# Substitutions in a nanobody against a Vagococcus YozE SAM-like protein

The target is a YozE SAM-like domain-containing protein from Vagococcus.

Target sequence: MRSFYDYILSQRQARIDTARSRLCEAIAQDSQFPKHDSSYHRISSYLEDYGDYVETMDVFDLLWEDYLIATKQTDSKY

Starting nanobody sequence: DVQLQESGGGLVQAGGSLRLSCAASGSVSNFHYMGWWRQAPGKEREFVARIYNSGGTSLADSVKGRFTISIDSAENTLALQMNRLKPEDTAVYYCFAVLELLYWGQGTQVTVSS

In silico complex, binder last:
């Protein structure tokens, strides 16, 4: 299963200036980011504590939902 | 184990109101957040509203001032109050919850006639 960090790397759009693309680029350039973690709690806590570059957590949550869908971490038949 | 079931959809005239409900069969106290998204035919999924376990909320710009999201802990339900409805709000509305997975319900149709 792809990590959230690996998903973010796939979503970089350096020529696009949106809140989404700015967060993807900032995460990609954060050398201290927990690159192998897939826990929402730990990643969201990291961003709240050390993510000076995060404009709003709304953008992170939208990316997180996209990540879960893209990697099929969904309740598939209920 | 989280199971979600939406209700409250229907046909309403523009300017009217509807209240959607989402019954959860698992414990809502363990989720990171719950919310609503909607999808009209031929369009991408659209975020509507989110409520965190802490009680904080977030709404899409297109619905701010018109929609309110809330949790009734005693009933173990999520609600979306939709006021001043517009034809553009016509969609299937899905309740969702985020724990280790993204859980979502079957959806409820909201149709706003002019």

All structures and outcomes here come from computational predictions of the binding interface, not from measurements.

## The aromatic contacts of CDR1, CDR2 and CDR3

The first design carries Y33F, and relative to the starting sequence, predicted binding deteriorates. The binder's Tyr33, in CDR1, rests against the target's Tyr40, Asp61 and Glu65 and hydrogen-bonds to Glu65. Phenylalanine keeps those neighbours but has no hydroxyl for the hydrogen bond. That loss probably outweighs two gains elsewhere: a salt bridge from binder Arg50 to target Asp58, and contact between binder Val98 and target Leu68. The starting nanobody remains the parent sequence, the best so far and the one on which the next design is built.

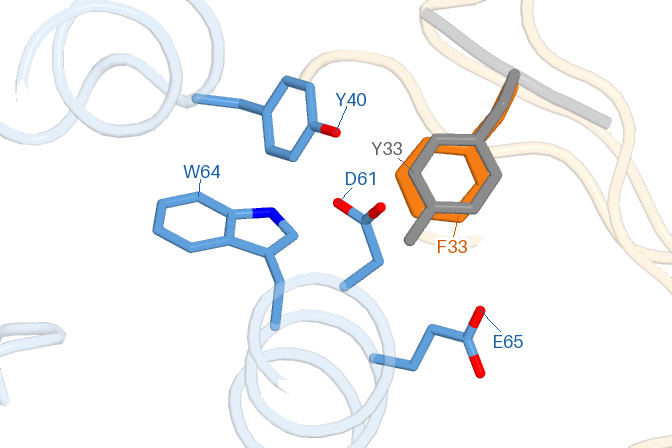
Y33F beside target Tyr40, Asp61, Trp64 and Glu65, with the old side chain in gray, the new one in orange and target residues in blue. In every panel, a dashed line is a polar contact in that particular model; only those that persist from model to model count as bonds in the text.

Predicted affinity for Y52W with F96W is severely compromised. In the parent sequence, Tyr52 of CDR2 touches and hydrogen-bonds to target Asp61, while Phe96 of CDR3 lies against target Glu65. With two tryptophans, the binder cannot be placed reliably on the target. The larger rings may not fit, but neither substitution can be blamed individually.

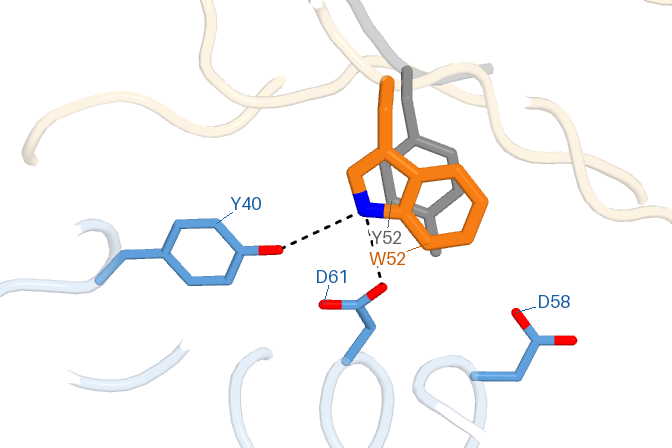
Y52W with the target's Tyr40, Asp58 and Asp61.

## The CDR3 leucines and the target's C-terminal loop

In the L101N variant, the modelled association with the target is far weaker than in the parent sequence. Leu101 of CDR3 leans on Gln73 in the target's C-terminal loop, and the asparagine design yields no dependable bound structure. The two side chains are similar in size, which suggests that leucine's nonpolar surface is what matters.

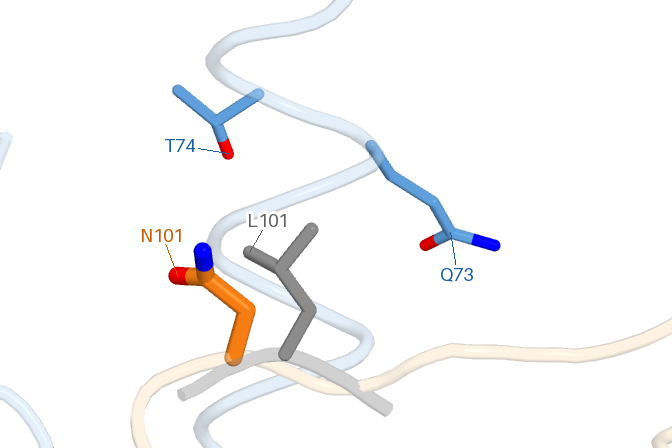
L101N next to target Gln73 and Thr74.

With F96L and L102G together, the computed affinity falls sharply. Binder Phe96 gives up the ring that meets target Glu65. Binder Leu102 loses a side chain that nestles among target Leu68, Ile69 and Thr74, at a spot where its backbone pairs with the backbone of target Gln73 and Asp75. No trustworthy complex emerges. Glycine's flexibility could loosen that pairing, although its effect cannot be separated from that of F96L.

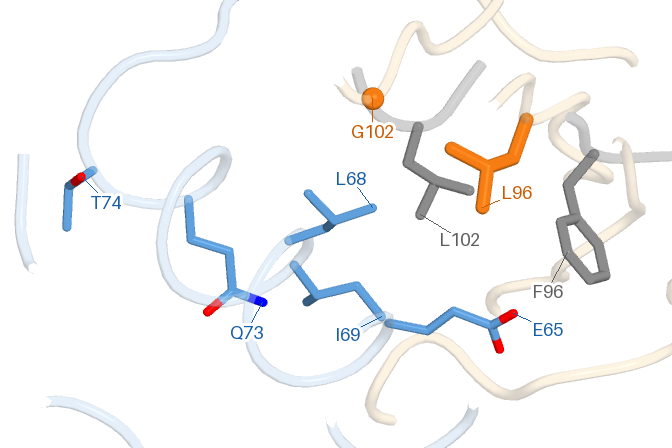
L102G and F96L among target Glu65, Leu68, Ile69, Gln73 and Thr74.

## Charged side chains in CDR2 and CDR3

The next design combines N53S and S54D, and relative to the parent sequence, predicted binding improves. Neither CDR2 position makes steady contact with the target, before or after. Elsewhere, binder Tyr33 gains a hydrogen bond to the backbone of target Asp61, and binder Arg50 gains a salt bridge to target Asp58. The effect may be indirect, through loop shape, but the contacts do not show how it arises or which substitution causes it. Both are carried forward.

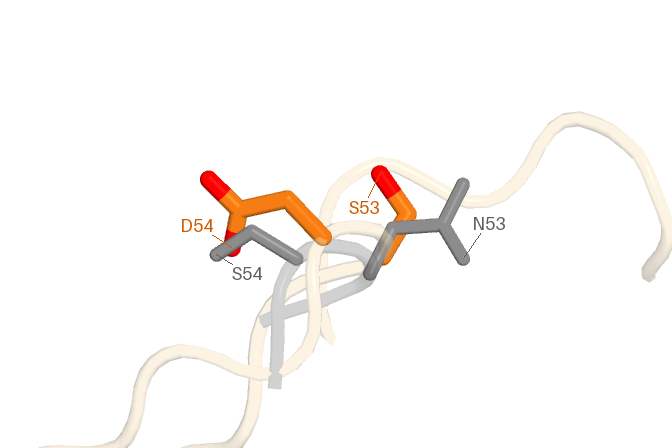
N53S and S54D, with no target residue near enough to be drawn.

Expected affinity for V98L with L101E is badly compromised. In CDR3, Val98 only grazes target Trp64, Glu65 and Leu68, whereas leucine settles against target Tyr40 and Trp64. Binder Glu101, however, loses the hold that Leu101 has on target Gln73 and Thr74. Other contacts shift too: binder Leu102 and Trp104 engage target Lys72, while target Asp61 loses its hydrogen bond from binder Tyr33 and its packing with binder Arg50. The glutamate is a plausible cause, since asparagine also fares poorly there, but V98L may contribute.

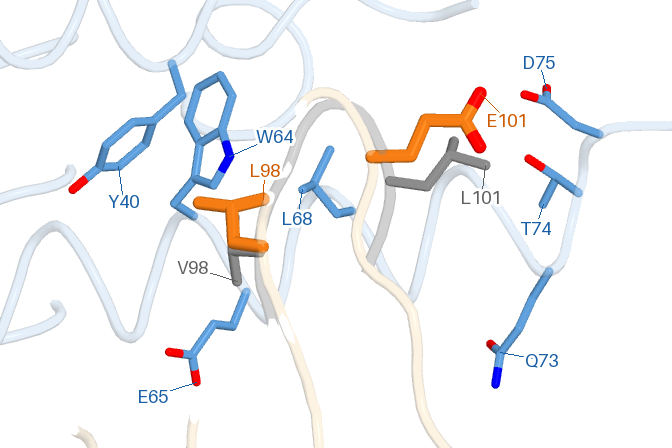
V98L and L101E with target Tyr40, Trp64, Glu65, Leu68, Gln73, Thr74 and Asp75.

In the Y52R variant, the interaction is predicted to be much weaker than in the parent sequence. Binder Tyr52 offers target Asp61 a ring and a hydrogen bond, and arginine replaces these with salt bridges to target Asp58 and Asp61. That looks attractive on an acidic surface, but two framework hydrogen bonds disappear, from binder Trp37 to target Glu65 and from binder Trp104 to target Ser76. The new charge pairs may come at the cost of how the whole nanobody sits.

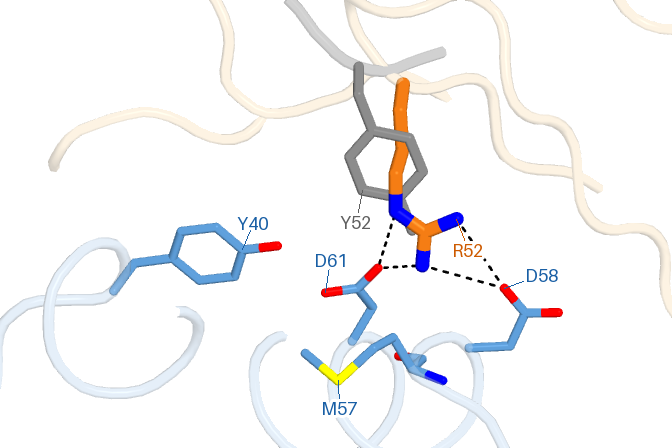
Y52R near the target's Tyr40, Met57, Asp58 and Asp61.

With R50K, the binder's predicted affinity for the target rises. Arg50 of CDR2 forms salt bridges with target Asp58 and Glu65 and lies against Asp61. Lysine instead pairs with target Asp58 and Asp61, about one helical turn apart. The positive charge is conserved, so the likely explanation is geometric: a compact ammonium group may suit these neighbouring carboxylates better than a broad guanidinium. Lys50 joins the parent sequence.

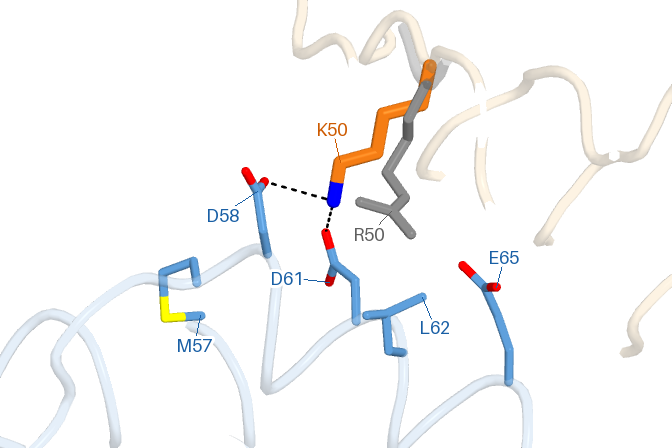
R50K with target Met57, Asp58, Asp61, Leu62 and Glu65.

## Position 33 and the far end of CDR3

When Y33F is paired with L102T, predicted binding deteriorates greatly relative to the parent sequence. Binder Tyr33 now hydrogen-bonds to both target Glu65 and the backbone of target Asp61, and binder Leu102 still sits against target Leu68, Ile69 and Thr74. The variant has no reliable binding orientation. Y33F alone does less harm, which hints that a short, polar threonine covers this largely nonpolar patch poorly, though that comparison involves a different parent sequence.

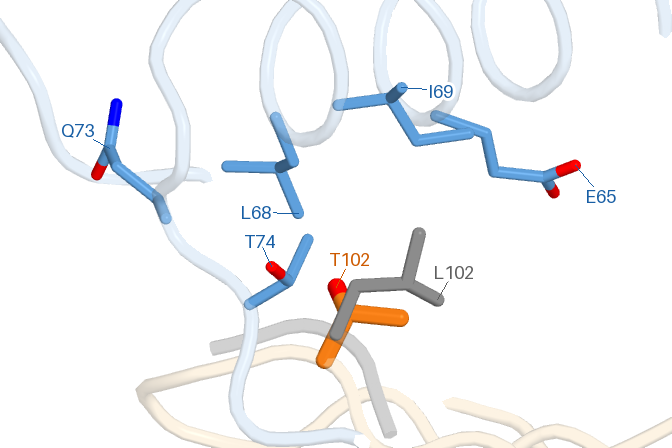
L102T, with the variant laid onto the earlier design's pose, beside target Glu65, Leu68, Ile69, Gln73 and Thr74.

Computed affinity for Y33P is heavily compromised. Proline removes both the aromatic ring that meets target Tyr40, Asp61 and Glu65 and the hydrogen-bonding hydroxyl, and it may also distort the CDR1 backbone. The resulting complex is too uncertain to distinguish these effects.

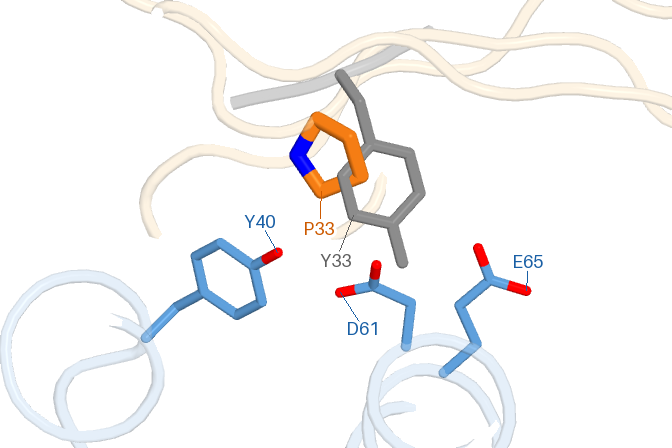
Y33P alongside target Tyr40, Asp61 and Glu65.

In the Y103T variant, modelled binding is stronger than in the parent sequence. Tyr103 of CDR3 simply rests against target Asp75, whereas threonine hydrogen-bonds to that residue's backbone. Binder Leu101 also picks up contact with target Thr74, although binder Trp37 loses its packing against target Glu65. A hydroxyl on a short side chain seems well placed to reinforce the backbone pairing next door at binder Leu102. Thr103 is kept.

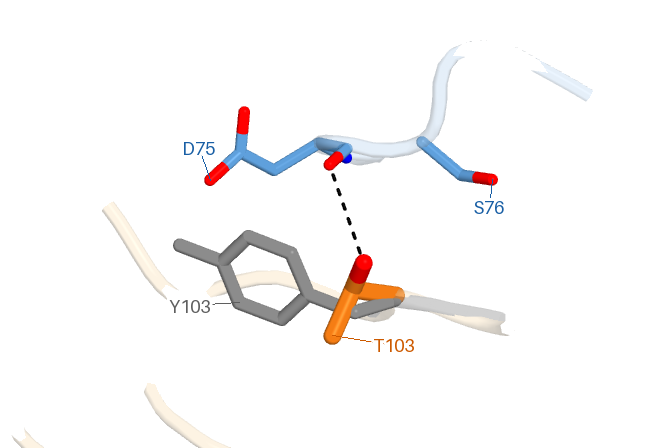
Y103T beside the target's Asp75 and Ser76.

With T103D, the expected affinity falls steeply. The hydrogen bond from binder Thr103 to the backbone of target Asp75 gives way to a salt bridge with target Lys72. Binder Leu102 gains a backbone hydrogen bond to the same lysine, and binder Trp37 gains packing against target Glu65 and Ile69, but binder Leu101 lets go of target Gln73 and Thr74. The new carboxylate, drawn to the lysine and perhaps repelled by target Asp75, may change how the two loops line up. The earlier design containing L101E shows a similar shift.

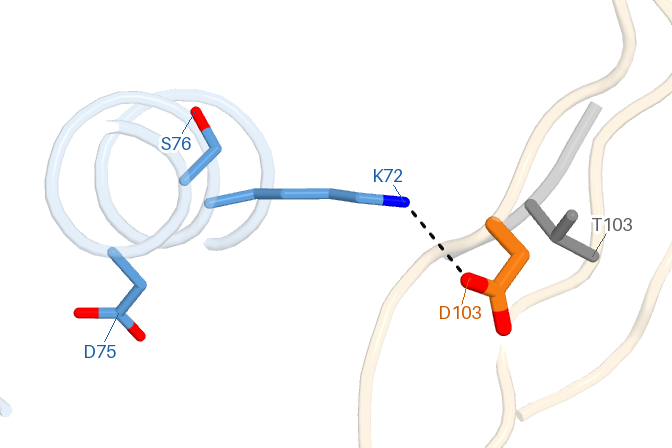
T103D with target Lys72, Asp75 and Ser76.

## CDR1 and CDR2 against the target's helices

The next design carries Y33T, and predicted binding is far poorer than for the parent sequence. Threonine retains a hydroxyl but is probably too short to reproduce the tyrosine's hydrogen bonds to target Asp61 and Glu65, and it has no ring to set against target Tyr40. No convincing bound arrangement is found.

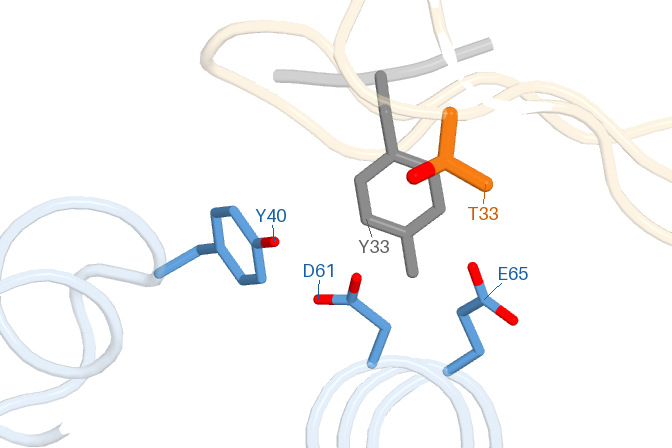
Y33T near target Tyr40, Asp61 and Glu65.

Predicted affinity for S58F is reduced. The binder's Ser58, in CDR2, hydrogen-bonds to the target's Asp58. Phenylalanine still touches that aspartate, but its ring cannot donate the bond. Extra nonpolar contact appears to be a poor trade beside a carboxylate.

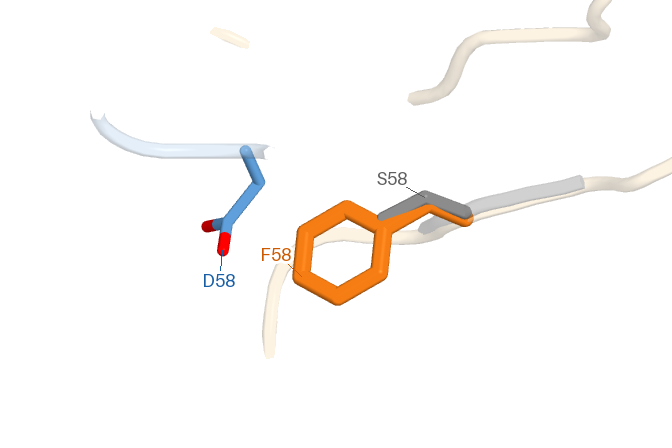
S58F next to the target's Asp58.

In the Y33G variant, the computed interaction is far weaker than in the parent sequence. Glycine leaves no side chain to meet target Tyr40, Asp61 and Glu65, and the binder's placement becomes uncertain. Greater flexibility in CDR1 could add to the loss.

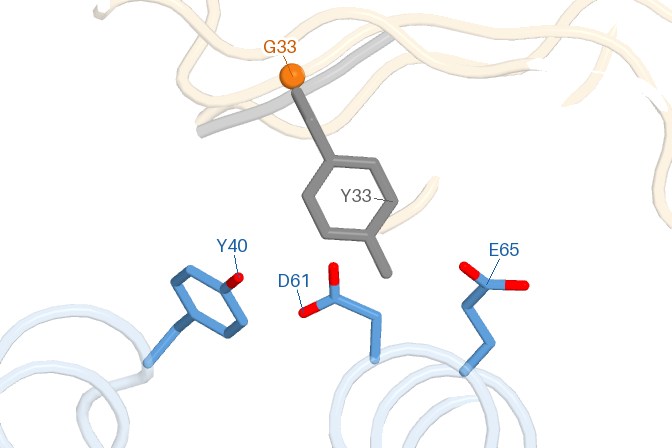
Y33G, with the variant laid onto the earlier design's pose, beside target Tyr40, Asp61 and Glu65.

With Y33A and K50H together, predicted affinity drops a long way. Alanine lacks the ring and hydroxyl of binder Tyr33. Histidine, shorter than lysine and mostly uncharged at neutral pH, is unlikely to maintain the salt bridges from binder Lys50 to target Asp58 and Asp61. No reliable complex is available to check this, and since other small residues at position 33 are damaging alone, the cost of K50H is unknown.

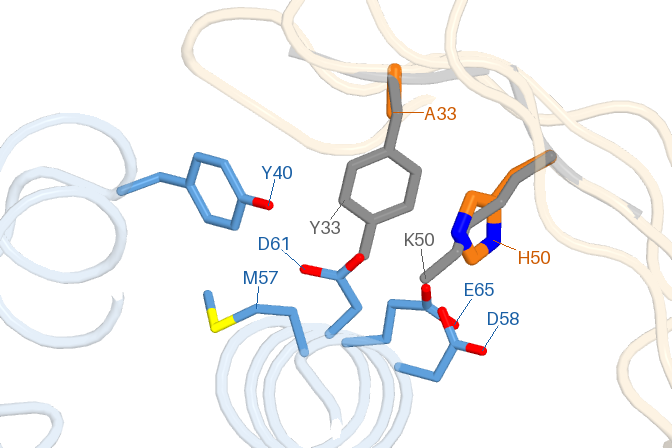
K50H and Y33A, with the variant laid onto the earlier design's pose, among target Tyr40, Met57, Asp58, Asp61 and Glu65.

## The whole interface

The best design overall carries R50K, N53S, S54D and Y103T. It is predicted to bind far better than the starting nanobody, and its interface is modelled with confidence.

Final sequence: DVQLQESGGGLVQAGGSLRLSCAASGSVSNFHYMGWWRQAPGKEREFVAKIYSDGGTSLADSVKGRFTISIDSAENTLALQMNRLKPEDTAVYYCFAVLELLTWGQGTQVTVSS

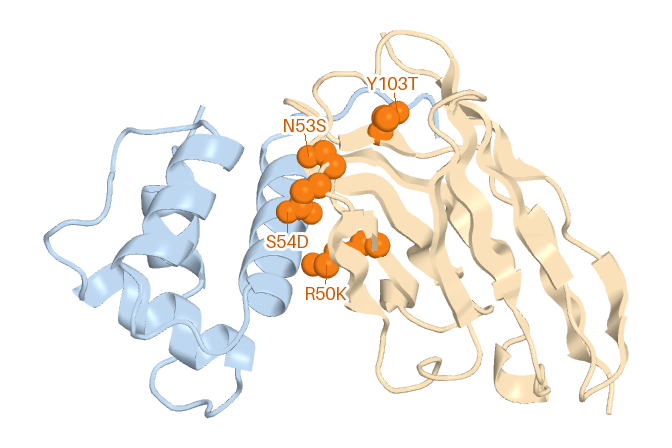
The whole final complex, with the target in pale blue, the binder in pale orange and side chains that differ from the start as orange spheres.

Along the target's acidic helix, the predictions favor well-placed hydrogen-bond donors and positive charge. Binder position 33 does best with tyrosine: phenylalanine is worse, and every nonaromatic replacement tried is far worse. Around target Asp58 and Asp61, the preferred binder residues are Lys50, Tyr52 and Ser58, with the Ser53 and Asp54 pair apparently helping indirectly. Binder Trp37 and Phe96 meet target Glu65, and binder Arg45 pairs with target Asp66, though none of these three is varied alone.

At the end of that helix and along the following loop, the predictions favor nonpolar side chains combined with backbone hydrogen bonds. That means binder Leu101 against target Gln73 and Thr74, binder Leu102 against target Leu68 and Ile69, and a small donor, binder Thr103, reaching the backbone of target Asp75.

The predictions argue against polar or acidic residues at binder position 101, aspartate at 103, arginine at 52 and phenylalanine at 58. More generally, they disfavor a new salt bridge when it comes at the expense of this packing and hydrogen bonding.